# Tuning a nanobody against endoribonuclease YbeY

Our target is endoribonuclease YbeY from the Parcubacteria group.

Target sequence: MTPAYVSFFRRRFPAGLRAQLPRMIQVIPVSSARSQVLNRVYRGRSKATNVLSFRYGKEYGEIIICPEVIRRETHNAGLDARFQTARMVLHGMIHLSGLHHEESQGADGRTLRLEARLLDAARHSQRPRHTRIATPTRA

Starting nanobody, numbered sequentially along the chain: QLQLVESGGGLVQAGGSMRLSCAASGFQPDLAFGWHRQAPGKQRELVAKIHFGGASVDDSVKGRFTISRDNTKNTVYLQMNSLKVEDTAVYYCAAVRLSGDEYRDYWGQGTQVTVSS

Every structure and outcome here is a prediction, and nothing rests on measured binding.

## Trial 1: Y103Q and D105Y

We begin in CDR3 with Y103Q and D105Y, and predicted affinity decreases sharply. Binder Tyr103 hydrogen-bonds to target Ser53 and rests against His95 and Leu96, while binder Asp105 grazes target Gly57. The variant cannot be placed reliably, and either mutation could be responsible. The starting sequence remains our working design.

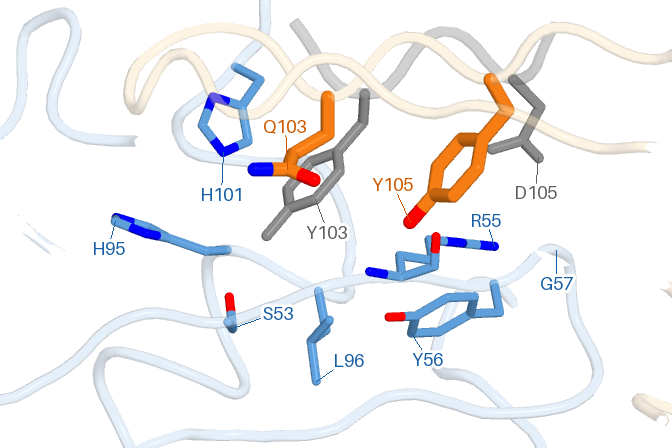
Y103Q and D105Y overlaid on the earlier pose near target Ser53, Gly57 and His95, with old side chains gray, new ones orange and target residues blue. Each close-up shows one of several predicted models, with close polar atoms joined by dashes; some don't hold up in repeat predictions, and the text doesn't count them.

## Trial 2: L98Y and S99K

With L98Y and S99K, predicted affinity is essentially unchanged. Binder Leu98 lies against target Leu52 and Phe54; tyrosine instead contacts Ser53 and Phe54 and hydrogen-bonds to their backbone. Neither residue at 99 makes a lasting contact. The pose shifts and binder Gln43 meets target Arg23, but the new contacts bring no net gain, so neither mutation is kept.

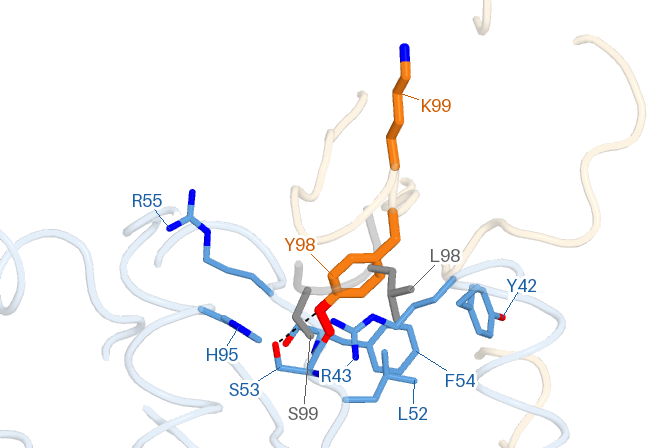
L98Y and S99K, with target Leu52, Ser53 and Phe54.

## Trial 3: F52H and D105S

Combining F52H with D105S is predicted to impair binding severely. In CDR2, Phe52 packs against target Val41 and Tyr42, and its backbone hydrogen-bonds to Tyr42. The more polar histidine may suit that patch poorly, though with two mutations and no dependable pose, we cannot be sure.

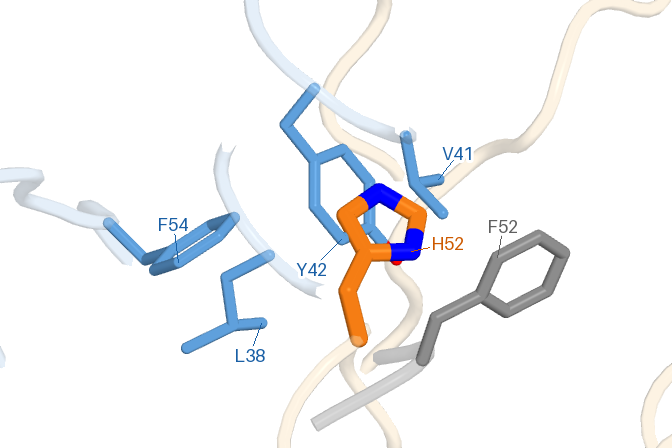
F52H overlaid on the earlier pose, beside target Val41 and Tyr42.

## Trial 4: F33M and L98M

Next come F33M and L98M, and the variant is predicted to bind far worse. Binder Phe33 only brushes target Tyr56, whereas binder Leu98 sits on target Leu52 and Phe54. Flexible methionines might loosen that packing or the support for CDR1, but no trustworthy pose shows us which.

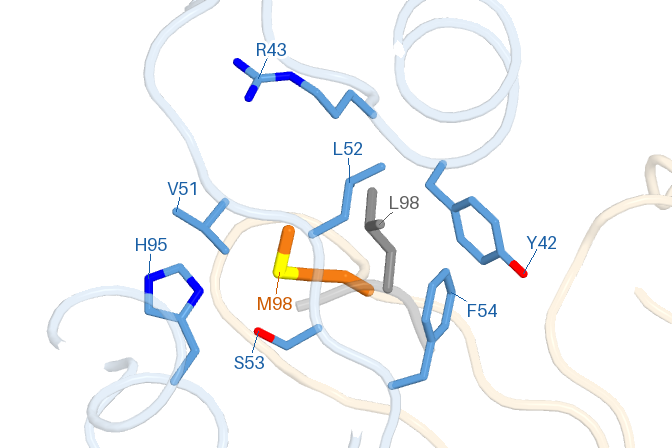
L98M among target Leu52, Phe54 and His95.

## Trial 5: L31I and R97M

L31I and R97M together produce a large decrease in predicted affinity. Binder Leu31 hardly reaches target Tyr42, and binder Arg97 has no steady partner on the target, yet the variant's placement becomes uncertain. The contacts do not explain this result.

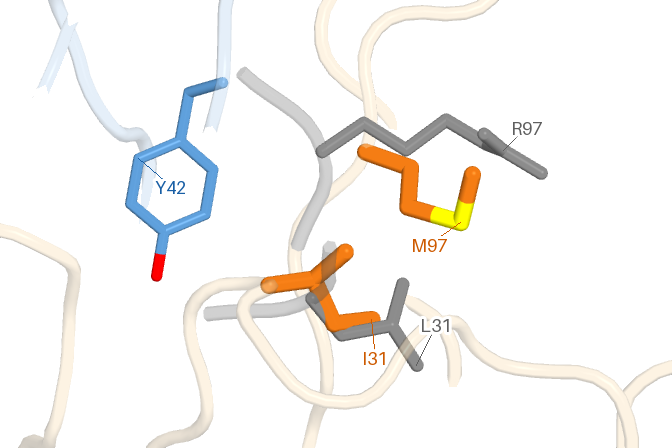
L31I and R97M overlaid on the earlier pose, with target Tyr42.

## Trial 6: L31A and L98Y

Now L31A accompanies L98Y, and predicted affinity decreases steeply. No reliable pose emerges. Recall that Tyr98 is tolerated in trial 2, so suspicion falls on Ala31. Since binder Leu31 scarcely touches the target, its role may be to hold CDR1 in shape.

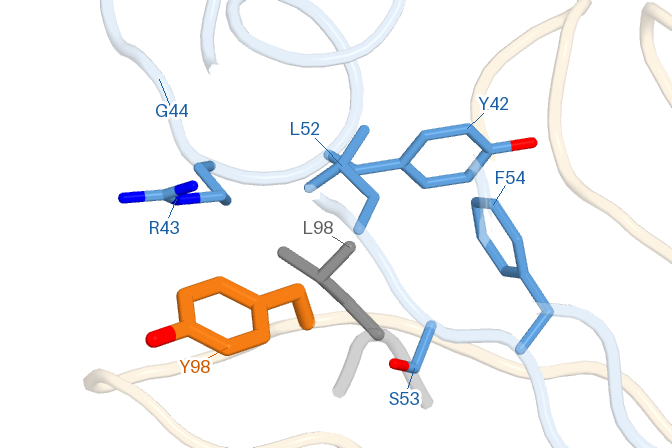
L98Y near target Tyr42, Leu52 and Phe54.

## Trial 7: F33I and D101G

The pair F33I and D101G is predicted to impair binding greatly. The original residues only skim target Tyr56 and His101, respectively, and the variant has no well-defined pose. Losing an aromatic ring or adding a flexible glycine could disturb the binder's own loops.

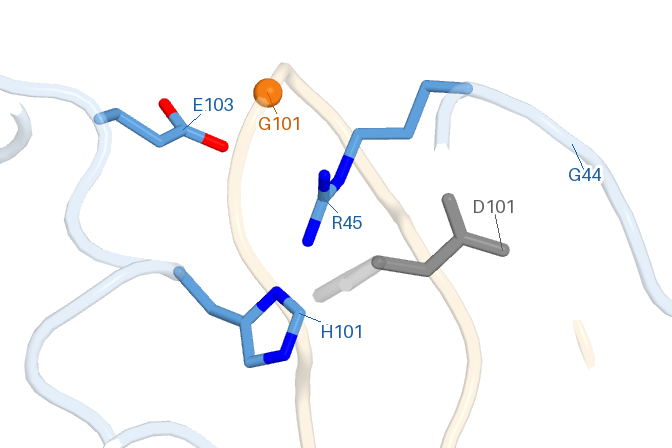
D101G overlaid on the earlier pose, near target Arg45 and His101.

## Trial 8: S99T and D105Y

With S99T and D105Y, the nanobody is predicted to bind much worse. Binder Ser99 has no stable target contact, Asp105 lies at the edge of target Gly57, and the new contacts are uncertain. Both Tyr105 variants fare badly, suggesting that a bulky ring fits poorly here, although neither isolates it.

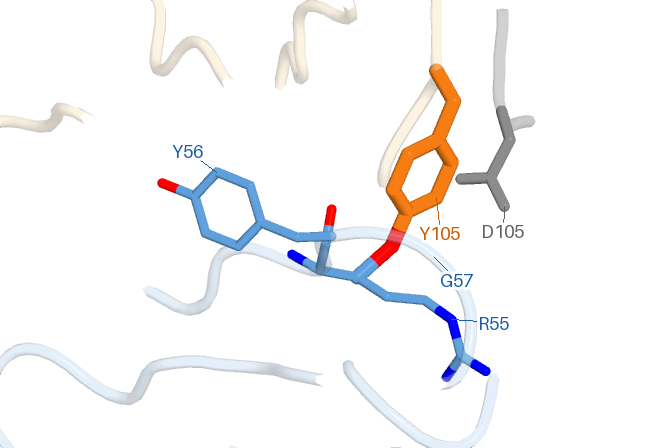
D105Y beside target Arg55, Tyr56 and Gly57.

## Trial 9: G100Q and D105S

G100Q with D105S leaves predicted affinity about level. Where binder Gly100 grazes target His95, glutamine packs against target Arg45 and hydrogen-bonds to it in a shifted pose. Binder Ser105 lightly touches target Arg55 and Gly57. Its tolerance here points to F52H as the likelier problem in trial 3. We still keep the starting sequence.

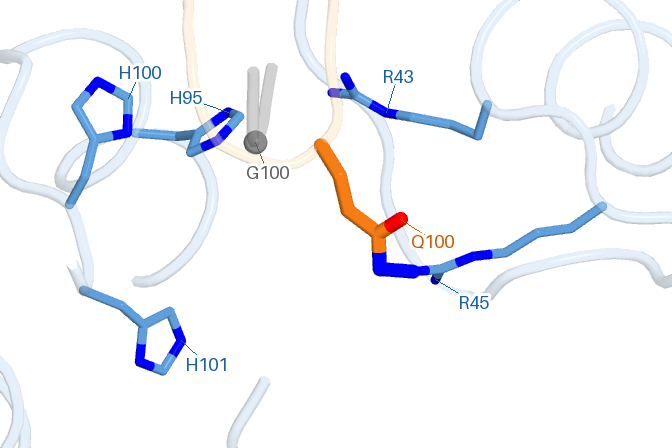
G100Q with target Arg45 and His95.

## Trial 10: D30N

The single mutation D30N is predicted to improve binding. Both aspartate and asparagine lie against target Tyr42, but the pose shifts and framework Gln43 gains contact with target Arg23. A neutral amide is plausibly easier to bury against an aromatic ring than a charged carboxylate. Asn30 enters the working design.

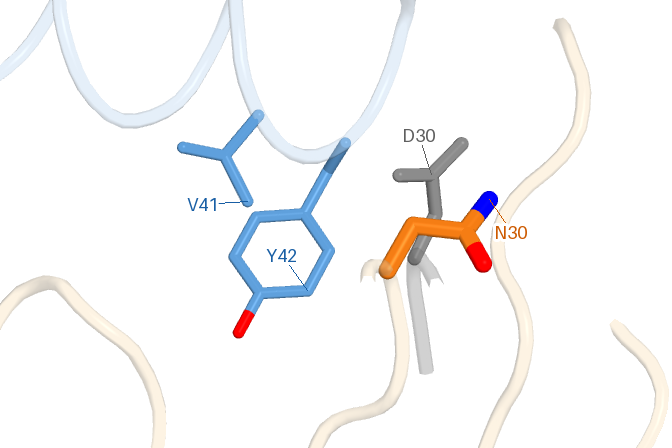
D30N beside target Val41 and Tyr42.

## Trial 11: H51W

On that background we try H51W, and predicted affinity decreases dramatically. Binder His51 nestles against target Tyr42 and Phe54, while the tryptophan variant finds no convincing placement. The larger double ring probably crowds this site. His51 stays.

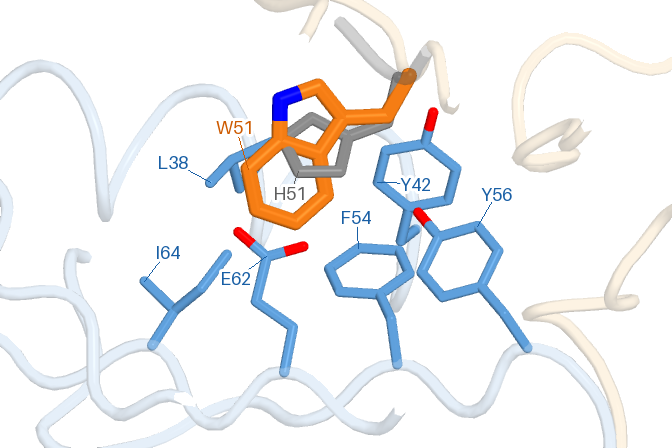
H51W overlaid on the earlier pose, among target Tyr42, Phe54 and Glu62.

## Trial 12: L98Y and Y103L

When L98Y joins Y103L, predicted affinity increases greatly. Binder Leu98 contacts target Tyr42 and Phe54 in the working design; tyrosine spans Tyr42, Arg43, Leu52 and His95 and hydrogen-bonds to the Ser53 backbone. At binder position 103, leucine gives up tyrosine's hydrogen bonds to target Ser53, retains His95, and engages Arg55 through packing and a backbone hydrogen bond.

Elsewhere, binder Phe52 gains packing against target Tyr42, and binder Asp101 meets the similarly charged target Glu102. Perhaps the smaller Leu103 makes room for Tyr98, which brings no gain in earlier pairings, but Asn30 is now present too. Both mutations carry forward.

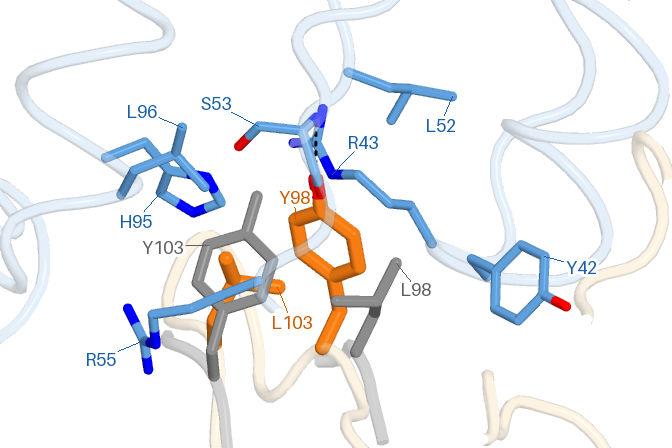
L98Y and Y103L with target Tyr42, Ser53, Arg55 and His95.

## Trial 13: E102I and L103Q

E102I and L103Q make little difference to predicted affinity. Replacing binder Glu102 removes a negative charge near target Glu103, but weakens contact with His100. Binder Gln103 packs against target Phe54 and His95 and hydrogen-bonds to the Arg55 backbone. Meanwhile, binder Asn30 and Asp101 lose touch with target Tyr42 and Glu102, respectively. Gains and losses may cancel, and the working design stands.

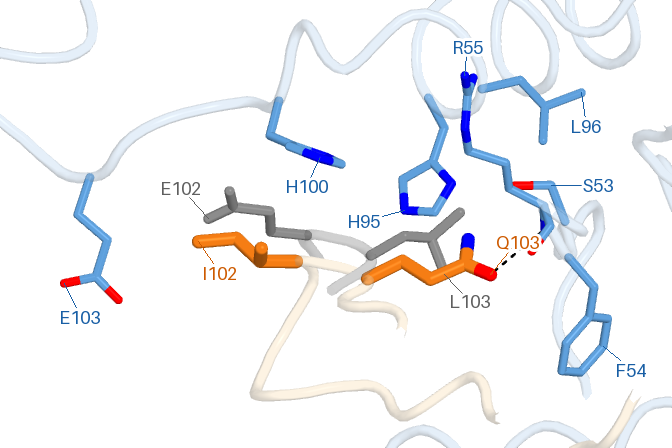
E102I and L103Q near target Arg55, His95, His100 and Glu103.

## Trial 14: F52R and G53L

Back in CDR2, the variant carrying F52R and G53L is predicted to bind better. Binder Arg52 preserves the packing on target Val41 and Tyr42 and the backbone hydrogen bond, despite approaching the positive target Arg40. Binder Gly53 barely reaches target Arg34 and Leu38, whereas leucine packs against both and Val37.

That added helix coverage may outweigh the lost hydrogen bond from binder His51 to target Glu62. Binder Asp101 also leaves target Glu102, possibly easing repulsion. We keep both mutations without crediting either alone.

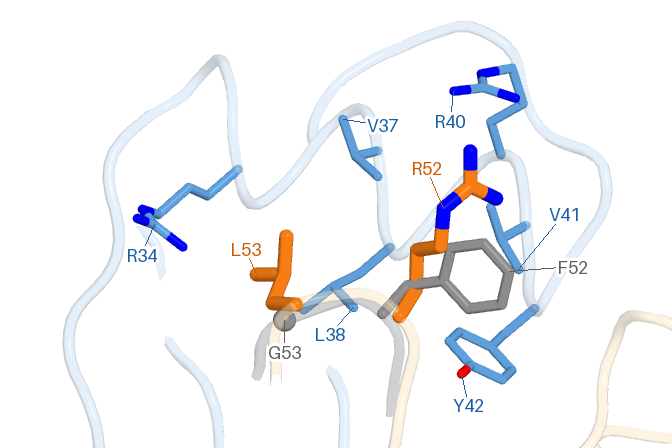
F52R and G53L with target Arg34, Val37, Leu38, Val41 and Tyr42.

## Trial 15: L31G and H51F

L31G with H51F is predicted to impair binding heavily. Binder Leu31 brushes target Tyr42, binder His51 contacts target Tyr42 and Phe54, and the variant's pose is unresolved. Glycine might loosen CDR1, or phenylalanine might not fit where the smaller, polar histidine does. Neither is kept.

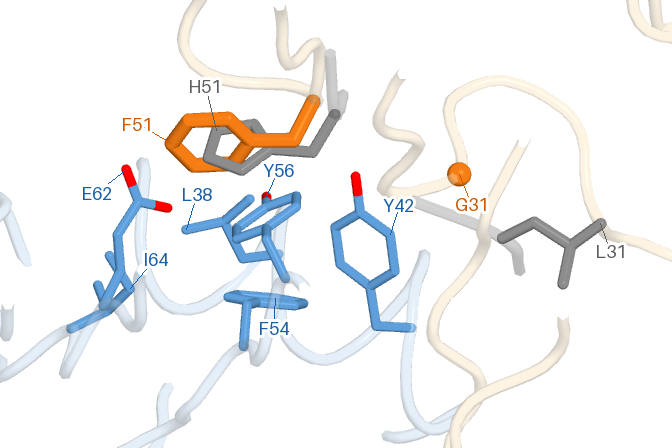
L31G and H51F near target Tyr42, Phe54 and Glu62.

## What this target wants from a binder

The best design overall carries D30N, F52R, G53L, L98Y and Y103L, and is predicted to bind far better than the start, with a confidently modelled interface.

Final sequence: QLQLVESGGGLVQAGGSMRLSCAASGFQPNLAFGWHRQAPGKQRELVAKIHRLGASVDDSVKGRFTISRDNTKNTVYLQMNSLKVEDTAVYYCAAVRYSGDELRDYWGQGTQVTVSS

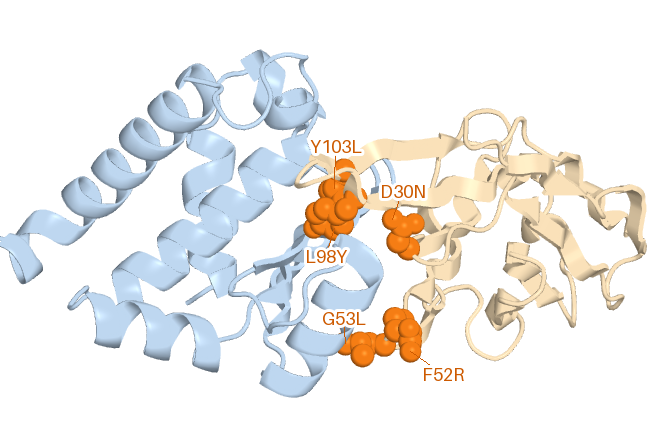
The final complex, with the target pale blue, the binder pale orange and mutated side chains as orange spheres.

The predictions favor surrounding target Tyr42 with a neutral amide at binder position 30, histidine at 51, and a side chain at 52 with ample packing surface, such as phenylalanine or arginine. Leu53, introduced with Arg52, extends hydrophobic contact along the helix. In CDR3, they favor Tyr98 paired with Leu103, engaging the target strand from Leu52 to Arg55 as well as His95.

Unchanged residues complete the modelled interface. Binder Arg44, Lys49, Asp101 and Asp105 form salt bridges with target Glu59, Glu62, Arg43 and Arg55, respectively, while binder Leu46 covers target Tyr56 and Tyr60.

The clearest thing to avoid is tryptophan at binder position 51. The predictions also discourage replacing Leu31 or Phe33, or introducing Phe51, His52 or Tyr105, although that evidence comes only from paired mutations.